# A minibinder on the helices of a bacterial monooxygenase

## The sequences and the site

The target, an antibiotic biosynthesis monooxygenase from a Rhodospirillales bacterium (possibly one domain of it): MSAVRIMSPSRAMKMSFRIYVFWLFAAHFRTPYGVRQTSLNHQGVPTVSQFAIFVTIKLKPGNTDAFRALILENAEAAIRDEKVCQQFQVLNDESDPDTFFFYEVYTDAAGLDNHRKTPHYQKYIAASDAMIADRNIQRCTLDAVNLKG

The starting design, a three-helix minibinder of 92 residues: DEDEEEQEAENEAFMVAAIEALASIASEVEDGVPTPEQLEQMDAVYEAIKEFAAASLDAGRELLGRLERIQDLTGIDFSYVIPKLEAFLASQ

The two are predicted to dock like this:
Amino acid sequence: MSAVRIMSPSRAMKMSFRIYVFWLFAAHFRTPYGVRQTSLNHQGVPTVSQFAIFVTIKLKPGNTDAFRALILENAEAAIRDEKVCQQFQVLNDESDPDTFFFYEVYTDAAGLDNHRKTPHYQKYIAASDAMIADRNIQRCTLDAVNLKG
Amino acid sequence: DEDEEEQEAENEAFMVAAIEALASIASEVEDGVPTPEQLEQMDAVYEAIKEFAAASLDAGRELLGRLERIQDLTGIDFSYVIPKLEAFLASQ
């Protein structure tokens, strides 16, 4: 159906883009399909070393509180909803509140690819990209995990 | 100015929503081959983006930059929209 009649931006600018944006999304968001699962051995245990990334984020001024809310929501959803996301630690530099670090652990590199397809990641990256002045991602093999208890 | 702050917030909301919509569609495409329904969805989002860019070329260029940066960083496939938006902006 060509019922998606997008108002011209000049008219939408005089009214409210919230109505305009709502129509755009209401017409095009559908129930999502399932995500492909990664392969595990028959005991449900990964057979290789885990995969990690270390992310450094430097923010544009004035974005610390808004960014923190976005990344904490993404990290919580990743742990809750993604079986292959083993850890998602969020750190804030004590000497520079506009610098964040993430330490993310997945059962393999495909786990990061799956993370990037999730609704919670898509929300995070869409909202946060403009807040970021610089980012660096180091891909790592996780050689050991040392935890108490 | 209240009107300028409101316009900037509305532009920001549009750009965030458009990126999220395209990323959602991209995540559902299997083997790089969109279905006819997915093509129709991407076309509708692109038409909204084109009207957005026509109303403000600077805002359109900002959106293009975000799409390119996110695609480069993450591999999320915006290739249905990026060259169309780039060509549109270049024609203005």

Everything said here about structure or binding came out of a computer model; nothing was measured at the bench.

The site lay mostly on target helices. One stretch offered V21 and F25, and another ran from K117 through Y121, Q122, K123, I125 and A126 to D129. It was a greasy surface edged with charge, with R135 on a strand close by.

In the starting model, binder helix 1 laid F14 on V21, V16 and I19 on A126, and A21 on F25, while the backbone of A23 hydrogen-bonded to Q122. From helix 3, R69 formed a salt bridge with D129, I70 sat against I125 and D129, and L73 met R135.

## Helix 1, the loop and helix 3

The first candidate was E20I+S24R+I76Y. On helix 1, E20 had rested on K123 and S24 had only grazed Q122. In the loop after helix 3, I76 had lightly touched R116 and Y121.

Against the target, the E20I+S24R+I76Y variant was predicted to perform better than the starting design, so it became the best design so far. I20 now reached F25, K123 and A126, R24 lay on F29, and the Y76 side chain hydrogen-bonded to the backbone of R116. The pose also shifted. A likely reason is that greasy and aromatic side chains suited this surface, though the trio alone cannot say which mutation mattered.

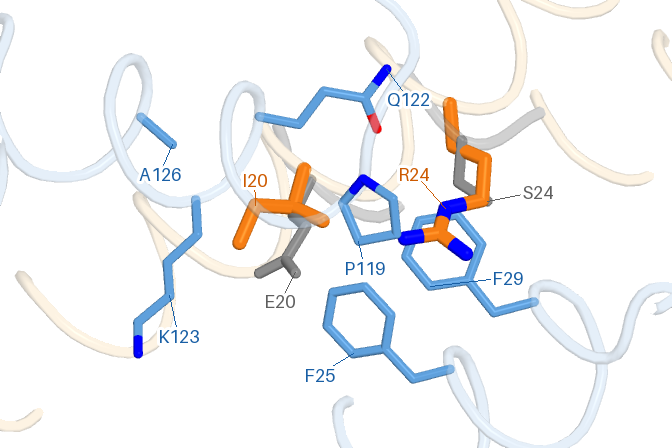
E20I and S24R in close-up, with the old side chains gray, the new ones orange, and target residues including F25, F29, Q122, K123 and A126 blue. These views use one predicted model apiece and draw its polar contacts as dashes; the description keeps to bonds found in a majority of the models.

Next came I70H, a single mutation on helix 3, where I70 had been wedged against I125 and D129.

In the I70H variant, the binder's predicted hold on the target was far weaker, and the mutation was dropped. The model gave no trustworthy placement, so new contacts cannot be read. Histidine is more polar than isoleucine, which probably suited the contact with I125 poorly.

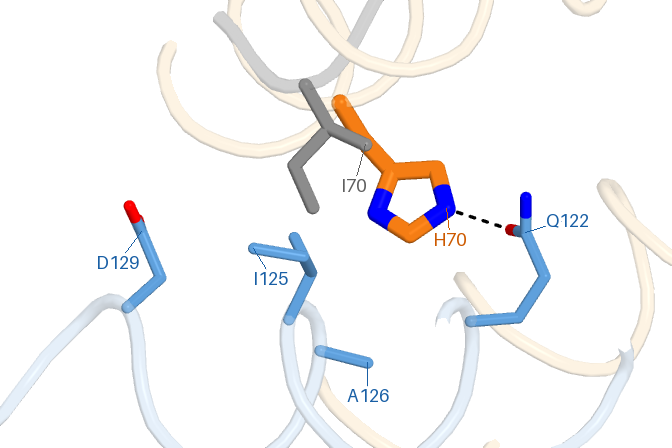
I70H in close-up, with target residues Q122, I125, A126 and D129.

The next candidate, E10F+V45F+A48M, put bulk on helices 1 and 2. The old residues had made only light contacts: E10 with K14 and R18, V45 with L24, and A48 with F17.

The predicted binding call for E10F+V45F+A48M was no real change, so the best design so far stood. F10 moved onto M15, F45 onto F25, and M48 onto V21. Extra greasy contact is not always extra predicted affinity, and the contacts don't show why it added nothing here.

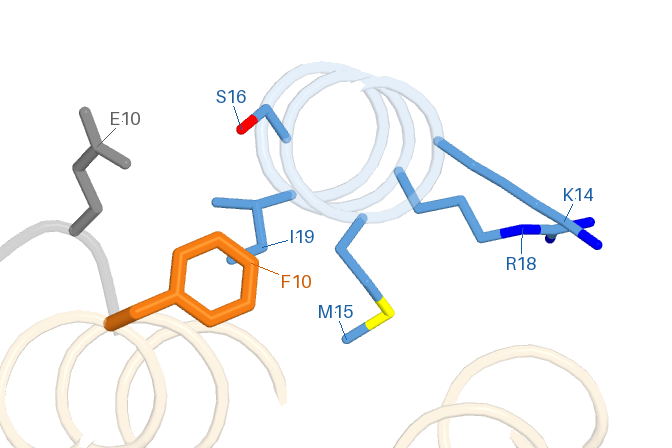
E10F in close-up, with target residues K14, M15, S16, R18 and I19.

R66T followed, alone on helix 3. R66 had sat at the edge of the interface, brushing A126, D129 and A130.

Once R66T was introduced, the binder became a much weaker binder by prediction, and R66 was restored. With no reliable pose, there were no new contacts to interpret. Threonine is shorter and uncharged, so the loss of a positive charge near the acidic D129 is a plausible reason.

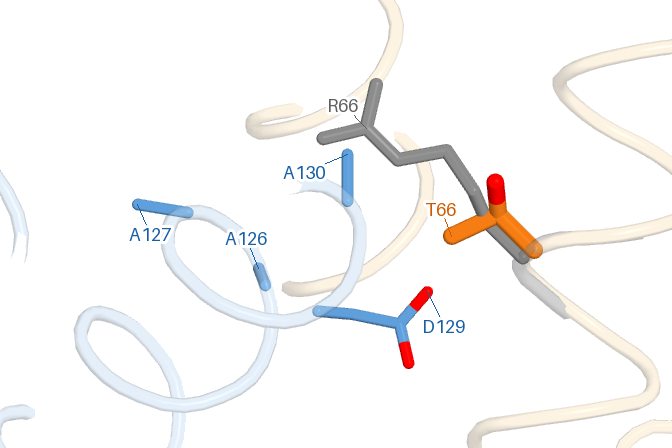
R66T laid onto the earlier design's pose, with target residues A126, A127, D129 and A130.

## The loop beside R116 and the face of helix 1

The candidate R24M+V45W+Y76W changed three contacts of the best design so far: R24 on F29, V45 lightly on L24, and the Y76 hydrogen bond to the backbone of R116.

Here is the computed call for R24M+V45W+Y76W: binding was far down, and nothing was carried forward. The binder settled into a different pose, with M24 on I6, W45 on P9 and A12, and W76 on Y121, Q122 and I125. W76 was still aromatic but no longer made the R116 bond, which may have contributed; the three mutations cannot be separated.

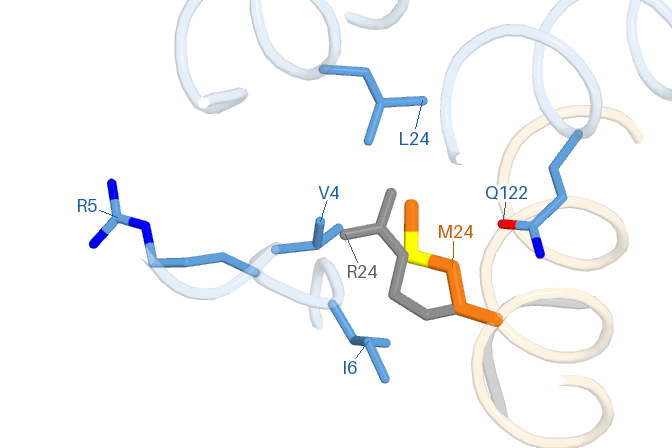
R24M, with the old binder laid onto the new pose and target residues V4, R5, I6, L24 and Q122.

Y76I then tested the loop position alone, taking away the tyrosine that bonded to the backbone of R116.

Against the target, the Y76I variant was predicted to perform worse than the best design so far, and Y76 stayed. I76 only skimmed R116 and Y121. The S27 bond to Q122 and the L73 contact with I125 also disappeared, while R24 picked up K117 and P119. Isoleucine cannot make a side-chain hydrogen bond, which likely explains part of the drop.

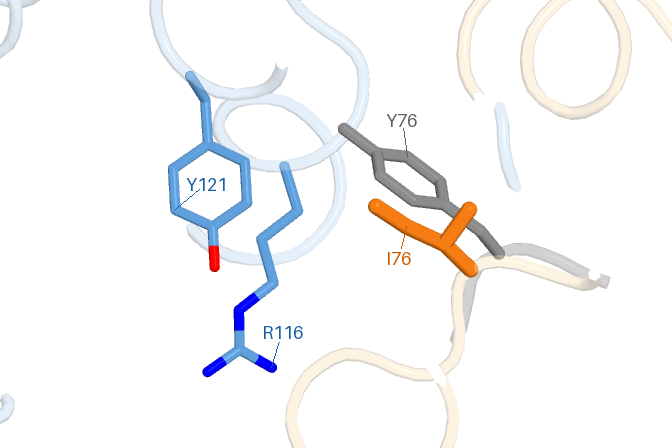
Y76I, with the old binder laid onto the new pose and target residues R116 and Y121.

I20A+A21M+A23L redistributed bulk along helix 1. Before it, I20 had covered F25, K123 and A126, A21 had met F29, and A23 had met Q122.

In the I20A+A21M+A23L variant, the binder's predicted hold on the target was weaker, and the set was dropped. A20 now touched F29, M21 met L24, and L23 reached Q122 and I125, in a shifted pose. The smaller side chain at 20 may have left the greasy patch less well filled, but the other two mutations could share the blame.

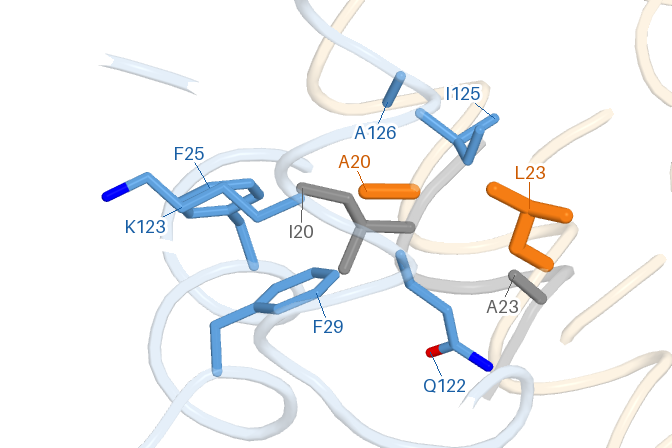
I20A and A23L in close-up, with target residues F25, F29, Q122, K123, I125 and A126.

Next was A18L+Q41T+Y76D. A18 had made no steady contact, Q41 had lightly touched H28, and Y76 again held the backbone of R116.

The predicted binding call for A18L+Q41T+Y76D was a large loss, so the best design so far remained. L18 still touched nothing steadily, T41 moved onto W23, and D76 had no steady partner, even with R116 nearby. E10 gained a salt bridge with K14, but E51 came away from F17. Losing tyrosine's contacts probably hurt, in line with Y76I, though the trio does not prove it.

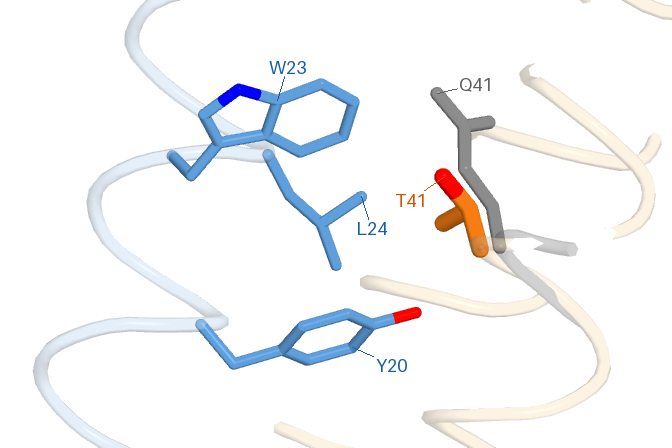
Q41T, with the old binder laid onto the new pose and target residues Y20, W23 and L24.

## Helix 3 by the strand, and the middle of helix 1

E10A+S27F+L73F came next. E10 had grazed K14 and R18, S27 had rested on K117 and bonded to Q122, and L73 had packed against I125 and R135.

Once E10A+S27F+L73F was introduced, the binder became neither clearly tighter nor clearly weaker by prediction, and it was not adopted. A10 lost its contact, and F27 kept K117 but not the Q122 bond. F73 spread across I125, R135, N136 and I137. Perhaps gains at one position offset losses at another; this set alone could not tell.

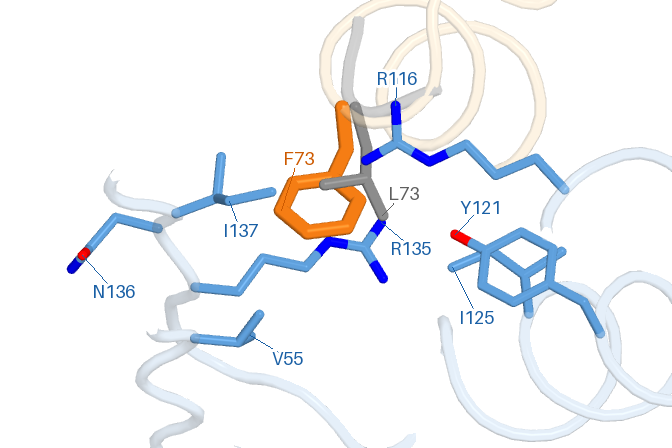
L73F from the triple mutant, with the old binder laid onto the new pose and target residues including I125, R135, N136 and I137.

E10Q+Q41N+I70A returned to helix 3 along with two lightly engaged positions. E10 had been near K14 and R18, Q41 near H28, and I70 against I125 and D129.

Here is the computed call for E10Q+Q41N+I70A: binding was far down, and the set was discarded. No dependable pose emerged. Alanine is much smaller than isoleucine, so a poorly filled spot by I125 is a reasonable suspicion, if not an isolated one.

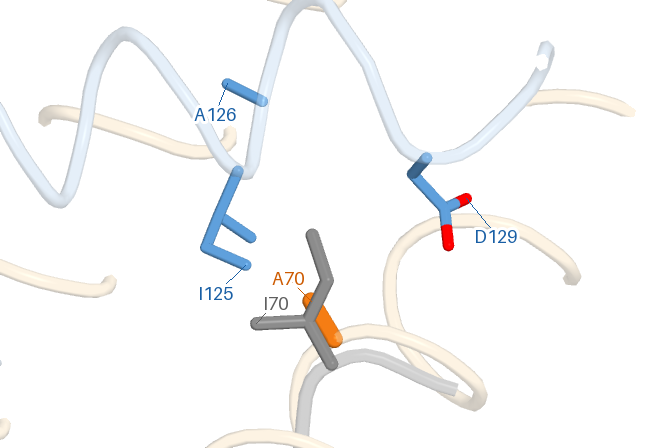
I70A in close-up, with target residues I125, A126 and D129.

I20K changed one residue in the middle of helix 1, where I20 had covered F25, K123 and A126.

Against the target, the I20K variant was predicted to perform far worse than the best design so far, and I20 was kept. K20 ended up on R68 and L72, and V16 and I19 both left A126 as the pose moved. A positive charge was probably a poor match for a greasy patch that also holds K123.

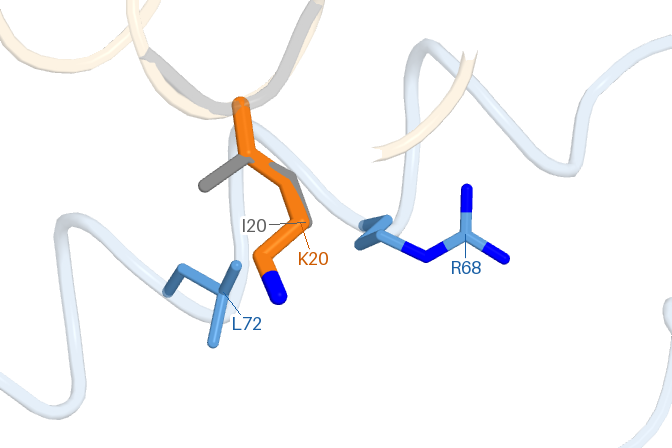
I20K, with the old binder laid onto the new pose and target residues R68 and L72.

L73F was then made alone, replacing the leucine that had touched I125 and R135.

In the L73F variant, the binder's predicted hold on the target was stronger, and this became the best design so far. F73 lay on R135, N136 and I137, R66 now rested on D129, and T74 gained I125 and a backbone hydrogen bond to R116. V16 let go of A127. The larger aromatic ring probably covered more of the strand.

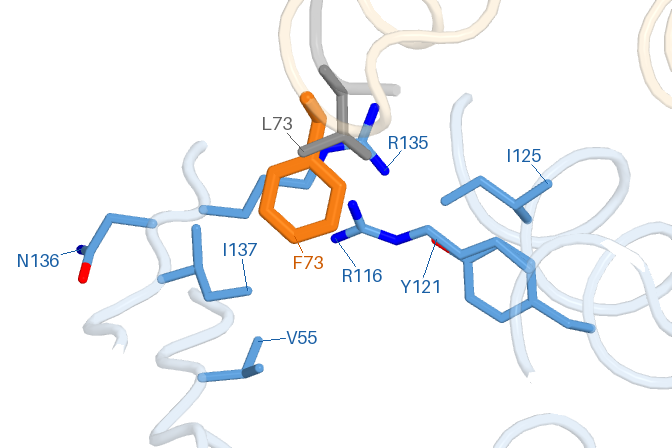
L73F in close-up, with target residues including I125, R135, N136 and I137.

## From the strand to the D129 side

With F73 in place, R24S+A48V+F73Y came next. R24 had lightly touched F29, T31 and Q122, A48 had met Y20, and F73 had covered R135, N136 and I137.

The predicted binding call for R24S+A48V+F73Y was no real change, so the existing residues stayed. S24 met F29, V48 met F17, and Y73 touched I125, R135 and I137. Tyrosine is also aromatic, which may be why it served about as well within this set.

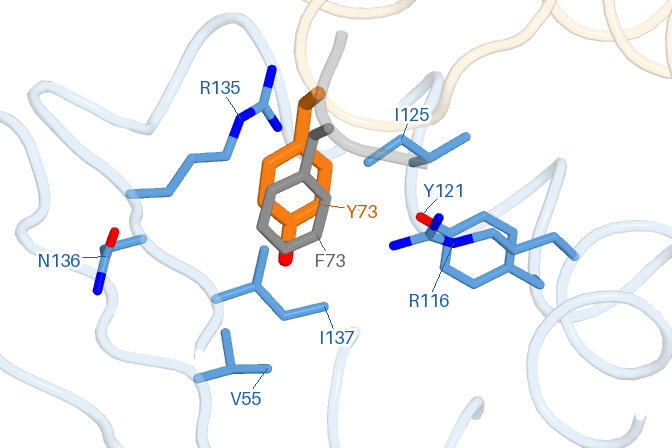
F73Y in close-up, with target residues including I125, R135, N136 and I137.

A48R tested the helix 2 position alone, replacing the alanine that sat on Y20.

Once A48R was introduced, the binder became neither tighter nor weaker by prediction, and A48 was retained. R48 found no steady partner and the pose shifted. The small alanine contact probably contributed little.

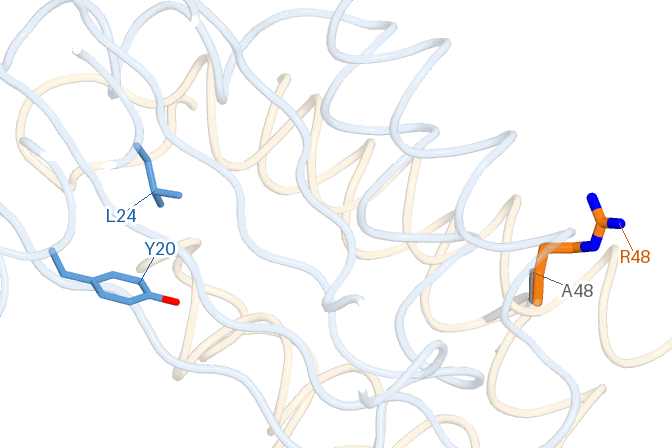
A48R in close-up, with target residues Y20 and L24.

Q7E was a single mutation near the start of helix 1, where Q7 had only brushed K14.

Here is the computed call for Q7E: binding was flat, and Q7 stayed. E7 did form salt bridges with R11 and K14, as opposite charges can, but they brought no clear predicted benefit.

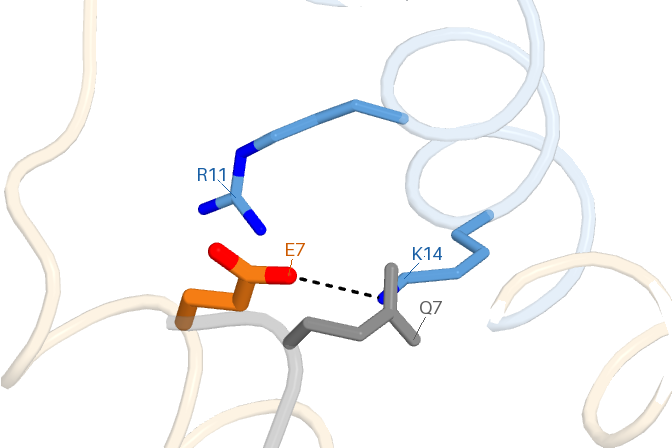
Q7E in close-up, with target residues R11 and K14.

R66Q returned to helix 3, where R66 now rested on D129.

Against the target, the R66Q variant was predicted to perform far worse than the best design so far, and R66 was kept. Again, no pose could be trusted. Glutamine is polar but uncharged, so, as with R66T, the missing positive charge is the likely problem.

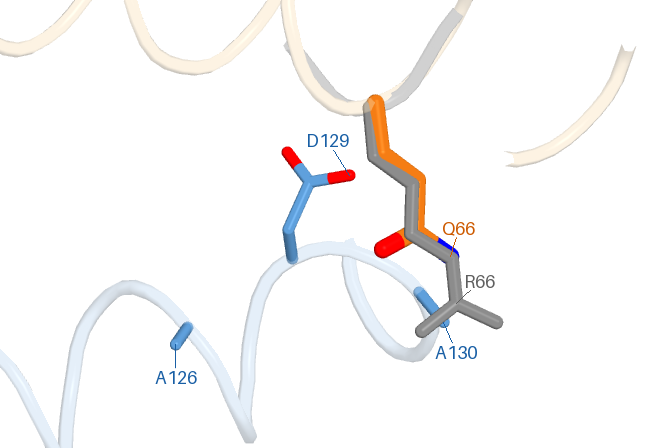
R66Q laid onto the earlier design's pose, with target residues A126, D129 and A130.

That was the last candidate. The overall best design was the L73F variant, which carried E20I, S24R, I76Y and L73F, and it was predicted to bind far better than the start: DEDEEEQEAENEAFMVAAIIALARIASEVEDGVPTPEQLEQMDAVYEAIKEFAAASLDAGRELLGRLERIQDFTGYDFSYVIPKLEAFLASQ

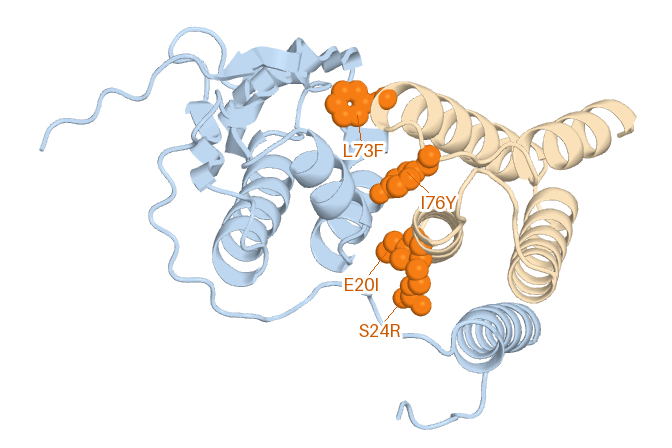
The whole final complex, with the target pale blue, the binder pale orange, and the side chains that differ from the start as orange spheres.

## What this target wants from a binder

The predictions favor a greasy face on helix 1, with I20 over K123 and A126. Lysine there was predicted to be far worse, and alanine fared worse in company with other mutations. On helix 3, they favor isoleucine at 70 against I125 and D129, since histidine alone failed badly and alanine did so within a set.

They also favor arginine at 66 near D129, where both uncharged replacements were predicted to cost a great deal. R69, never varied, kept its salt bridge with the same aspartate. At 73, an aromatic side chain suited the strand at R135 to I137: phenylalanine beat leucine, and tyrosine held level within a set. At 76, tyrosine was favored for its bond to the backbone of R116, as isoleucine alone was worse.

Positions 7 and 48 looked tolerant, and the value of R24 remains unsettled. The things to avoid are a positive charge at 20, polar or undersized side chains at 70, and loss of charge at 66. New contacts at the edge, even salt bridges, did not reliably improve the prediction.